# Side-chain chemistry at the surface of a bacterial ferritin-like protein

A surface rich in lysine and arginine poses a chemical problem: its charges are flexible and well hydrated, and it offers little nonpolar area to bury. The site studied here, on a bacterial ferritin-like domain-containing protein, was of this kind, and the binder was an 84-residue miniprotein.

Target sequence: MELETLRDLYIHELKDLLSAENQLIKALPKMRKAAKNRQLANAFNQHHKQTKQQAKRLEQILKRNDASTRAPKCEGMEGLIAEGDKMSKEDAQDDVRDAGLIASAQRVEHYEIAGYGCARTYAQLLGDKQGARTLDMTLREEAATDK

Starting binder sequence: MSLSFDALYDLLRSLIKGGADIDEIHDAVYDLFRRYLSADDADDVTLYAKHKKIEHDDFDEMSDAEIYRLAEEAYDAYLRAAAR

Computed backbone of the complex, before any changes:
């Protein structure tokens, strides 16, 4: 994708975030199953539900901006998910493995916070007020999950 | 001419059983629908199919029956778009 304008960058970031959310929708059930602490497993389940809604919000923003909802794979999130998957399979005591899963989830969350923050700024600069409010809603959700 | 149900079902089954991620499934299904629909209609129908897959609370594995039902829902959306 060529990035010639701020709008091109905005659309690029929205698609990158959508790919990240799509990858998480698939990955979070696996992390829930790997978690031994019930409160942690419930947190993954809650995040899974939020992630589905967050993906829909991104799709709506893209459609309103006359952009395709096709998203090239986000390589950053792919790497973070791969690291989390490796952690879930470690031969470790349950508490240690759960701590590793928490660390992996925090990396994912902060990756998203950075992306949504940038996308919201681009929306504001471009005058996409509805997009900016929607992205801010997701950003607040991610900050709340950080605990 | 027109998309067959079996072509859609076979594609979905192959991708899902092969472990394709959501973006890979999206791209392949969109490319299939795009052969028969406008770009906007193909995007809408593909997005509908994606949402229906996600509603199944995908836990890594879907049975052939679940995939068949997904294909039915996606094919119905395709038929509605094609009729417009």
């Amino acid at each position: 994708m060529e990035l010639e304008t701020l709008r091109d960058l905005y659309i690029h970031e929205l698609k990158d975030l959508l790919s990240a959310e799509n990858q998480l929708i698939k990955a979070l059930p696996k992390m829930r199953k790997a978690a031994k602490n019930r409160q942690l497993a419930n947190a993954f389940n809650q995040h899974h539900k939020q992630t589905k809604q967050q993906a829909k919000r991104l799709e709506q923003i893209l459609k309103r901006n006359d952009a395709s909802t096709r998203a090239p794979k986000c390589e950053g999130m792919e790497g973070l998910i791969a690291e989390g998957d490796k952690m879930s399979k470690e031969d470790a005591q349950d508490d240690v493995r759960d701590a590793g899963l928490i660390a992996s989830a925090q990396r994912v969350e902060h990756y998203e916070i950075a992306g949504y923050g940038c996308a919201r700024t681009y929306a504001q600069l471009l005058g996409d007020k509805q997009g900016a409010r929607t992205l801010d809603m997701t950003l607040r959700e991610e900050a709340a999950t950080d605990k | 001419m027109s998309l067959s149900f079996d072509a859609l079902y076979d594609l979905l089954r192959s991708l899902i059983k092969g472990g394709a991620d959501i973006d890979e499934i999206h791209d392949a299904v969109y490319d299939l629908f795009r052969r028969y629909l406008s770009a906007d209609d193909a995007d809408d129908v593909t997005l509908y199919a994606k949402h229906k897959k996600i509603e199944h609370d995908d836990f890594d594995e879907m049975s052939d029956a679940e995939i068949y039902r997904l294909a039915e829902e996606a094919y119905d959306a395709y038929l509605r778009a094609a009729a417009r």

All structures and rankings came from computation, and no affinity was measured. Each candidate carried replacements in the binder and was compared with the template, the best design up to that point.

## The faces of binder helices 2 and 3

The first candidate combined isoleucine 22 to valine with tyrosine 30 to phenylalanine, and it ranked worse. Binder Ile22 had rested against target Asn22 and Ile25, and binder Tyr30 against target Arg70. The replacements removed only a methylene group and a hydroxyl, yet no reliable complex was predicted, and the earlier contacts did not reveal why.

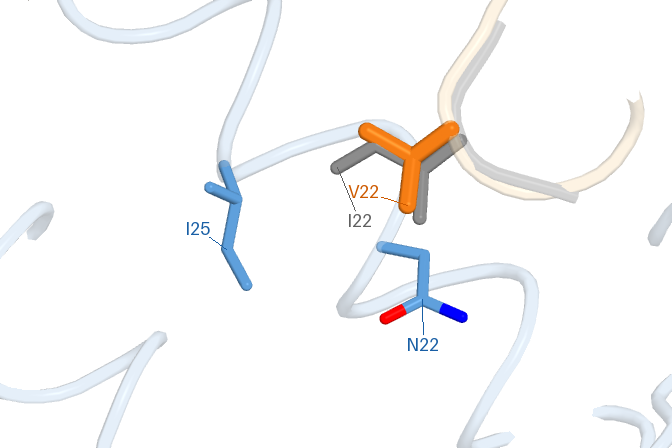
Isoleucine 22 to valine, overlaid on the template pose near target Asn22 and Ile25, with the old side chain gray, the new one orange and target residues blue. Throughout, dashed lines are the polar contacts of just the one model drawn; a bond that most other predictions lack is treated as absent in the text.

Lysine 50 to arginine, with aspartate 60 to leucine, was a predicted loss that left the binder's placement uncertain. Binder Lys50 had hydrogen-bonded to target Asn22 and formed a salt bridge with Glu59, while binder Asp60 had paired with target Lys30. Arginine kept the charge, but its broad guanidinium group may have fitted that junction poorly.

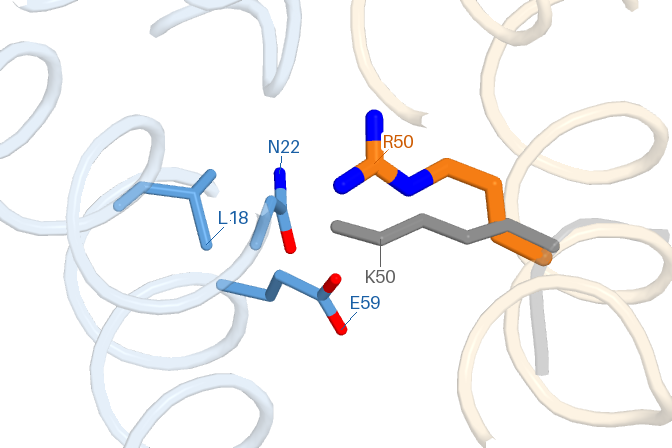
Lysine 50 to arginine, overlaid on the template pose near target Leu18, Asn22 and Glu59.

A candidate with leucine 47 to glutamine and phenylalanine 59 to tyrosine ranked lower. Binder Leu47 had lain against target Glu59, Lys63 and Thr69, whereas binder Phe59 had no lasting contact. No dependable pose emerged, possibly because a polar amide covered the carbon portions of those target side chains less well.

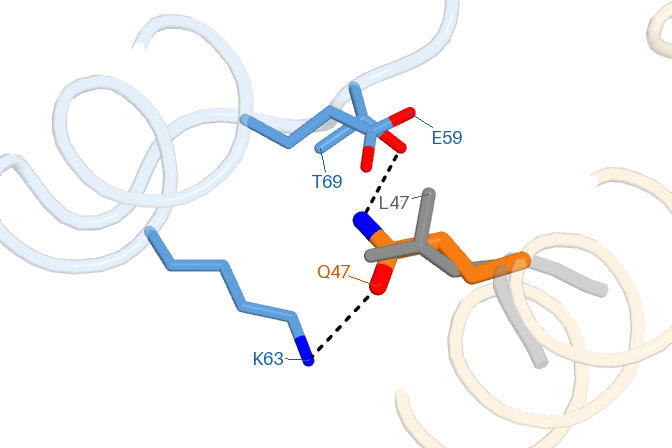
Leucine 47 to glutamine, with target Glu59, Lys63 and Thr69.

Aspartate 43 to glutamine and lysine 50 to threonine together ranked worse, with no settled pose. Binder Asp43 had hydrogen-bonded to target Thr69, including its backbone. Glutamine could in principle do likewise, but a short, neutral threonine at position 50 could not reproduce the salt bridge to target Glu59.

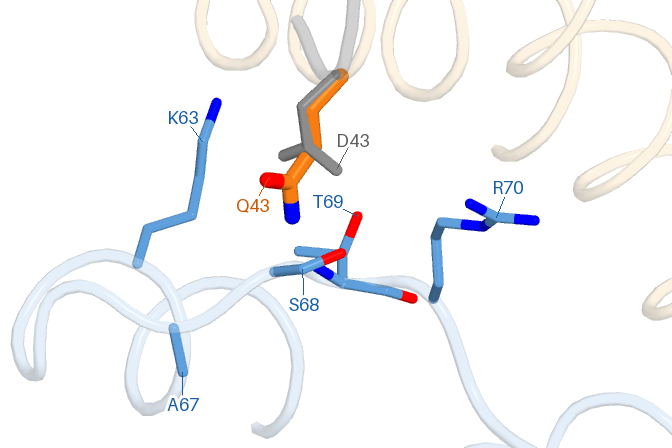
Aspartate 43 to glutamine, overlaid on the template pose near target Lys63, Thr69 and Arg70.

Leucine 47 to lysine, paired with lysine 50 to phenylalanine, gave a predicted loss. The complex could not be modelled reliably. The pair moved a positive charge toward target Lys63 and left a ring unable to hydrogen-bond with target Asn22, and either effect could have contributed.

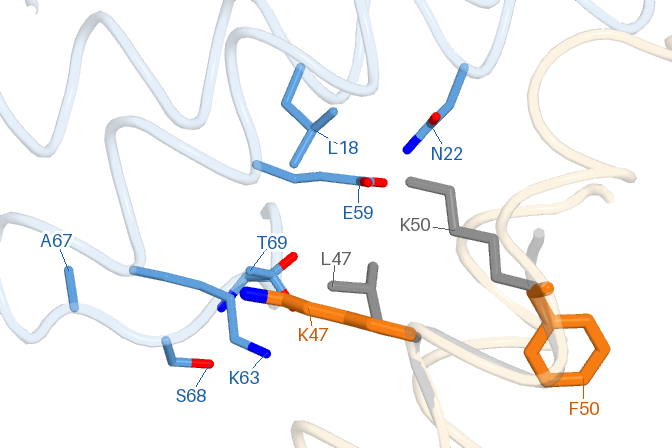
Leucine 47 to lysine and lysine 50 to phenylalanine, overlaid on the template pose near target Asn22, Glu59 and Lys63.

With aspartate 23 to glutamate and tyrosine 30 to arginine, the design ranked lower and had no trustworthy pose. Binder Asp23 had hydrogen-bonded to target Ser19 and Asn22, which a longer side chain might overshoot. The new arginine, meanwhile, would have faced the like charge of target Arg70.

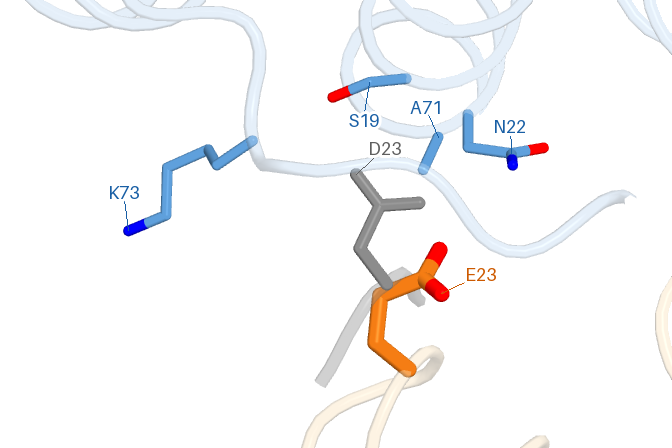
Aspartate 23 to glutamate, with target Ser19, Asn22 and Lys73.

Glutamate 24 to leucine, with aspartate 43 to serine, ranked worse. Binder Glu24 had only grazed target Lys73, and binder Asp43 had engaged target Thr69. Removing both acids may have weakened the modelled attraction to this basic surface, but no clear pose was available to check. The starting design remained the template.

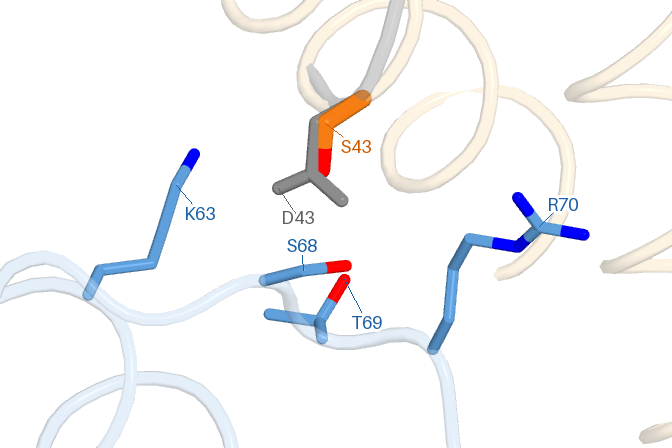
Aspartate 43 to serine, overlaid on the template pose near target Lys63, Thr69 and Arg70.

## The patch around target Ile25 and the adjoining loop

Isoleucine 22 to valine, combined with isoleucine 54 to tryptophan, ranked better. Binder Val22 still met target Asn22 but no longer Ile25. Binder Trp54 kept the packing on target Ile25 and Lys52 and the backbone hydrogen bond to Lys52, and it also reached Lys56. In the following loop, binder Phe59 gained contact with target Arg32, and binder Asp60 exchanged target Lys30 for Lys33. The smaller and larger side chains may have complemented each other, though neither was tested alone. Both entered the template.

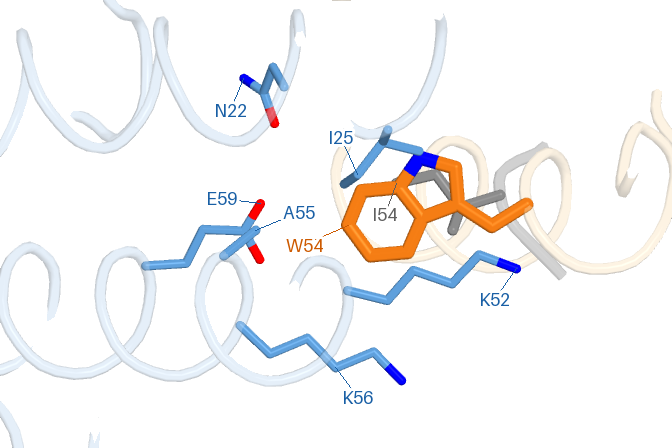
Isoleucine 54 to tryptophan, with target Ile25, Lys52 and Lys56.

Phenylalanine 59 to methionine left the ranking essentially unchanged and was not kept. The binder's ring had lain against target Pro29, Arg32 and Asn45, with a backbone hydrogen bond to Lys33. Methionine settled on target Ile25 and Lys26 instead, suggesting that the loop had more than one acceptable resting place.

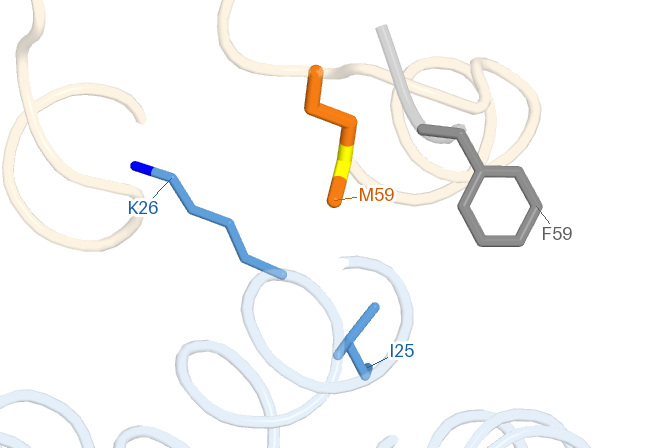
Phenylalanine 59 to methionine, with the old binder overlaid on the new pose near target Ile25 and Lys26.

Valine 22 to isoleucine, with aspartate 43 to serine, was a predicted loss. The restored isoleucine touched target Asn22 much as valine had, while serine gave up the hydrogen bond to target Thr69. Binder Gly19 and Ala20 also lost their backbone hydrogen bonds to target Lys26. The cost could not be assigned to either replacement.

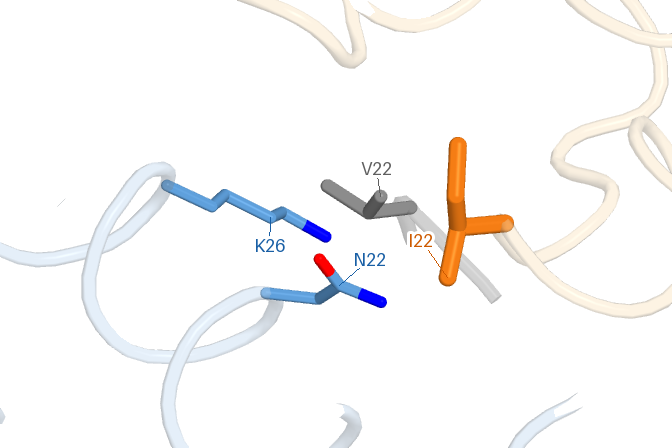
Valine 22 to isoleucine, with target Asn22 and Lys26.

Histidine 51 to asparagine and aspartate 60 to tryptophan ranked far worse, yielding no credible pose. Binder His51 had both leaned on target Lys56 and hydrogen-bonded to Glu59, a double role that a shorter amide might not fill. Tryptophan also removed the acid that had paired with target Lys33.

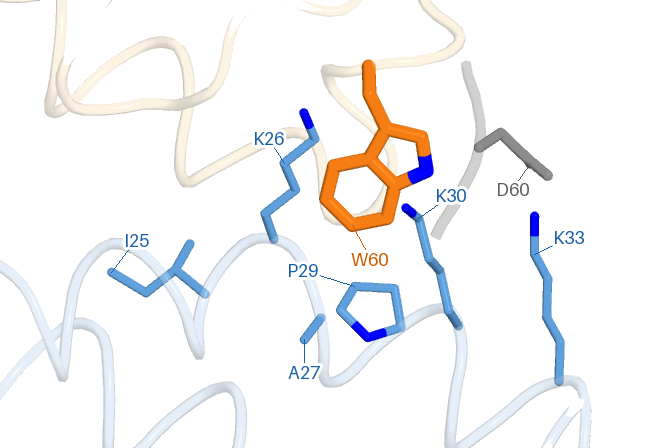
Aspartate 60 to tryptophan, overlaid on the template pose near target Pro29, Lys30 and Lys33.

## The polar network and its edges

Alanine 20 to lysine, with lysine 50 to glutamate, produced a large predicted loss and no reliable complex. Binder Ala20 had formed a backbone hydrogen bond with target Lys26, and binder Lys50 a salt bridge with target Glu59. Both replacements would have brought like charges together, making repulsion a plausible cause.

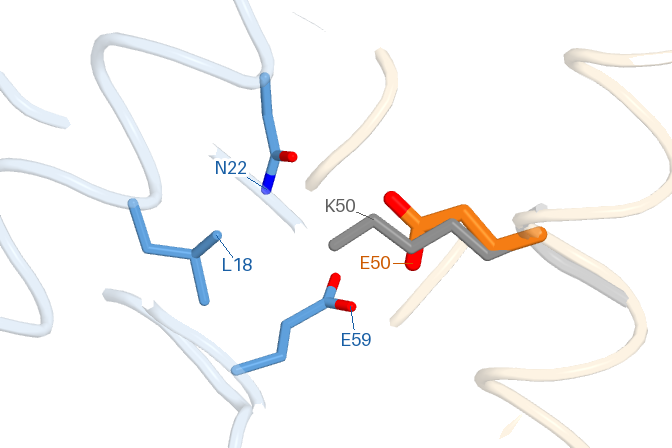
Lysine 50 to glutamate, overlaid on the template pose near target Leu18, Asn22 and Glu59.

Glutamate 24 to aspartate ranked about level with the template and was set aside. Either acid only brushed target Lys73, so shortening the side chain apparently disturbed little.

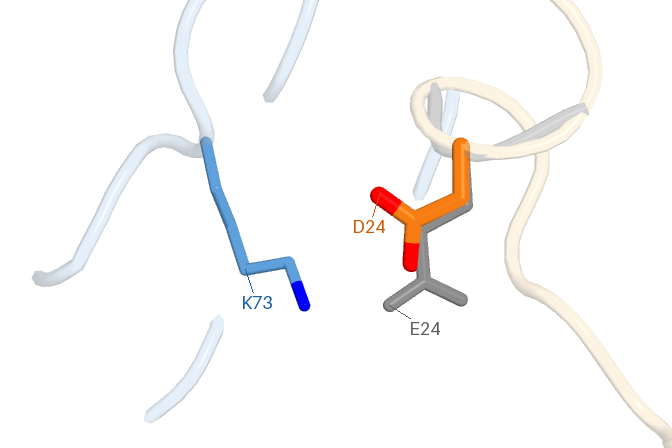
Glutamate 24 to aspartate, with target Lys73.

The candidate bearing aspartate 23 to valine and histidine 51 to threonine ranked far lower. Its placement was unresolved. Valine could not take over the hydrogen bonds to target Ser19 and Asn22, and threonine was probably too short to span target Lys56 and Glu59.

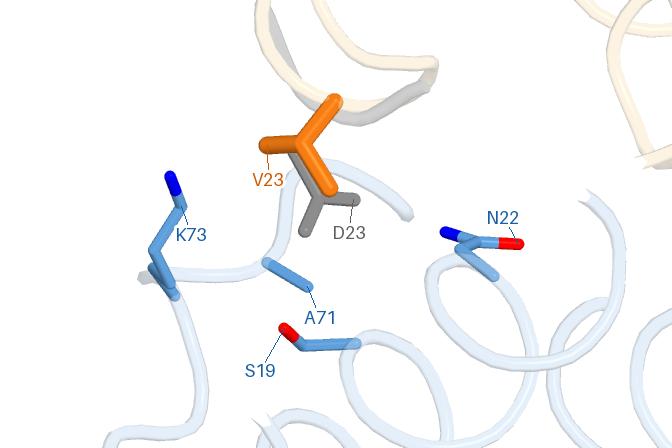
Aspartate 23 to valine, overlaid on the template pose near target Ser19, Asn22 and Lys73.

Aspartate 60 to leucine made no real difference to the ranking and was not adopted. The salt bridge to target Lys33 disappeared and leucine found no steady partner, although binder Val22 gained contact with target Gln23 and Lys26. The bridge therefore seemed dispensable. This shifted suspicion toward the replacements at binder positions 50 and 51 that had accompanied earlier changes here.

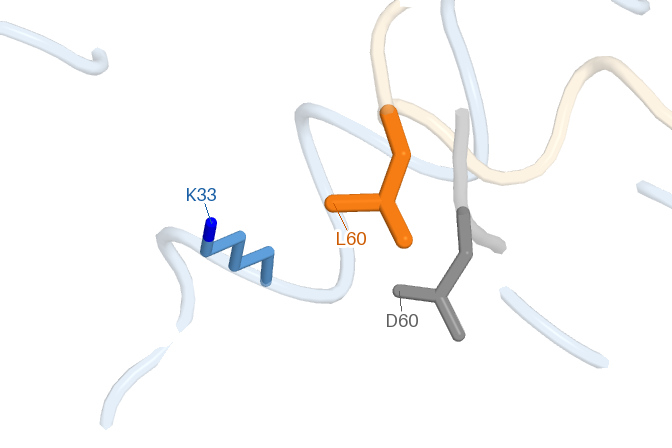
Aspartate 60 to leucine, with target Lys33.

Histidine 26 to phenylalanine, with phenylalanine 59 to methionine, ranked worse. Binder His26 had nestled against target Thr69 and Arg70, but neither new side chain held a lasting contact, and binder Asp21 now lay near the like-charged target Glu78. Because methionine alone had been neutral, loss of the polar histidine ring was the likelier cause.

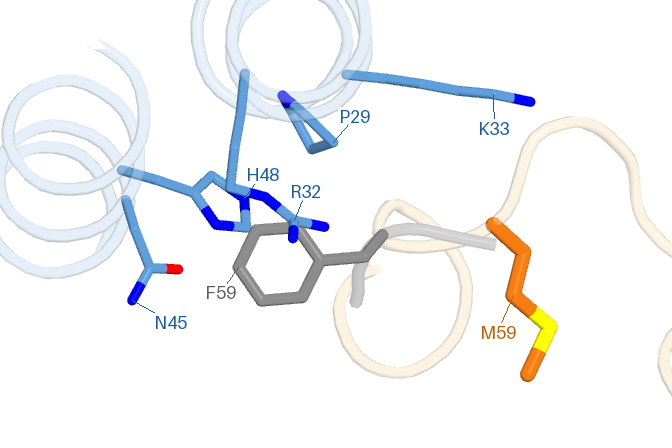
Phenylalanine 59 to methionine, with target Pro29, Arg32 and Lys33.

## The binder's loops and helix 3

Aspartate 21 to glutamine, with histidine 56 to tyrosine, gave a predicted gain. Binder Asp21 had formed a salt bridge with target Lys73, whereas glutamine hydrogen-bonded to both Lys73 and Glu78. An amide can donate and accept hydrogen bonds, which may have suited these mixed charges. Binder position 56 had no steady target contact before or after, though an indirect contribution remained possible. Both replacements were carried forward.

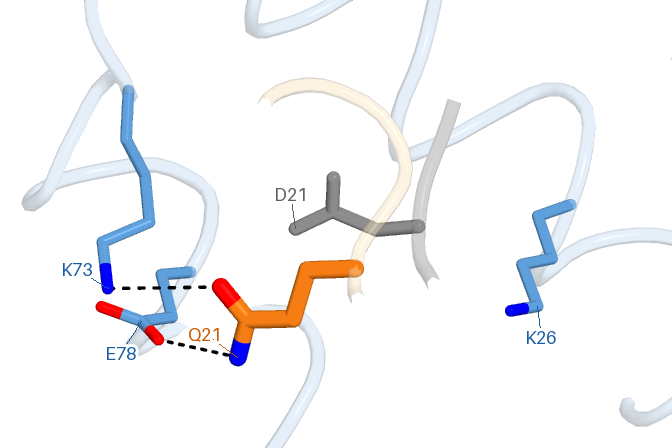
Aspartate 21 to glutamine, with target Lys26, Lys73 and Glu78.

Lysine 53 to leucine ranked higher and joined the template. Neither side chain made a persistent contact with the target, so direct packing did not explain the result. Elsewhere, binder Gly19 regained its backbone hydrogen bond to target Lys26, and binder Asp23 its bond to target Ser19. Leucine may have steadied helix 3, or helped by removing positive charge near a basic surface.

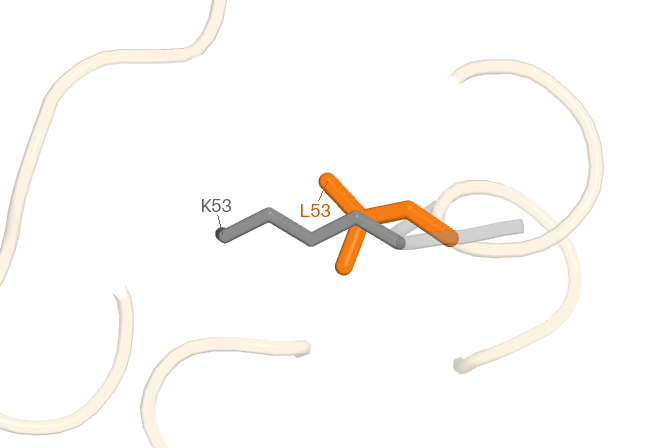
Lysine 53 to leucine, with no target residue close enough to be drawn.

Aspartate 43 to serine, together with tryptophan 54 to isoleucine, ranked better and was retained. Serine surrendered the salt bridge to target Lys63 and barely reached Thr69, which gained a hydrogen bond from binder His26. Isoleucine lost contact with target Ala55 and Lys56 but preserved the interactions with Ile25 and Lys52. These contacts did not clearly explain the gain. Since serine had appeared in two lower-ranking candidates, its effect may have depended on the surrounding sequence.

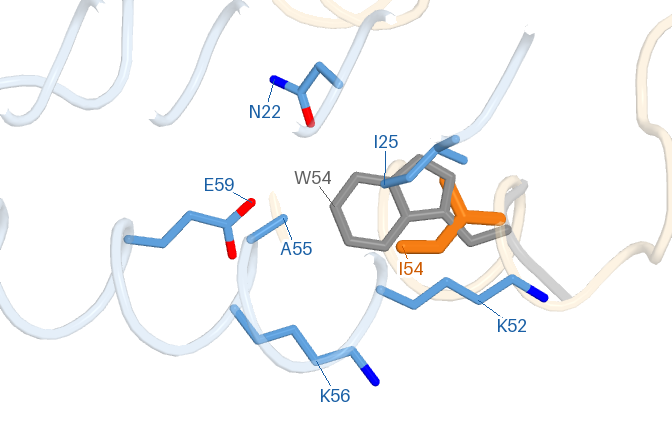
Tryptophan 54 to isoleucine, with target Ile25, Lys52 and Lys56.

## The interface as a whole

That candidate was the best overall. It ranked far better than the starting design, with a confidently predicted interface, and differed from it by Gln21, Val22, Ser43, Leu53 and Tyr56.

Final binder sequence: MSLSFDALYDLLRSLIKGGAQVDEIHDAVYDLFRRYLSADDASDVTLYAKHKLIEYDDFDEMSDAEIYRLAEEAYDAYLRAAAR

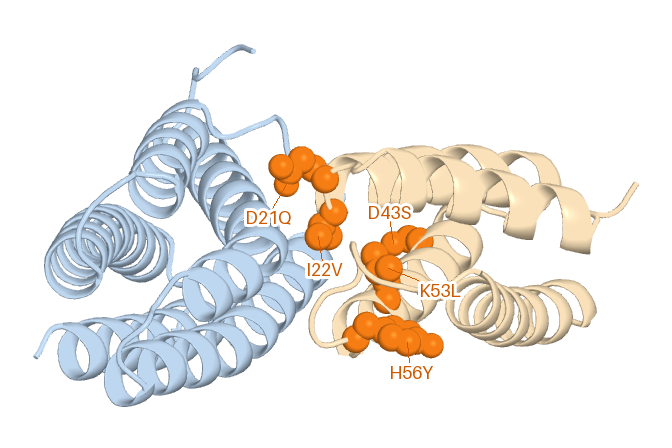
The final complex, with the target pale blue, the binder pale orange and side chains that differ from the start as orange spheres.

The predictions favored a precisely fitted polar center. Binder Lys50 linked target Asn22 and Glu59, binder His51 spanned target Lys56 and Glu59, and binder Asp23 hydrogen-bonded to target Asn22. Modest nonpolar side chains accompanied them: Leu47 against target Glu59 and Thr69, Val22 against target Asn22, and isoleucine or tryptophan at position 54 against target Ile25 and Lys52. Binder His26 supplied a polar ring for target Thr69.

Around this center, the favored design met basic residues with acids. Binder Asp27 and Asp31 paired with target Arg70, binder Asp44 with target Lys63, and binder Asp58 and Asp60 with the target's cluster of Lys26, Lys30 and Lys33. Binder positions 24, 59 and 60 tolerated the single replacements tried, and a neutral amide at 21 and leucine at 53 belonged to higher-ranking designs.

The predictions argued against placing like charges face to face and against replacing binder Asp23, His26, Leu47, Lys50 or His51, even with similar residues. Those positions were changed only in paired replacements, so their individual importance remained an inference. Overall, the models favored keeping this center intact and adjusting size and charge at its margins.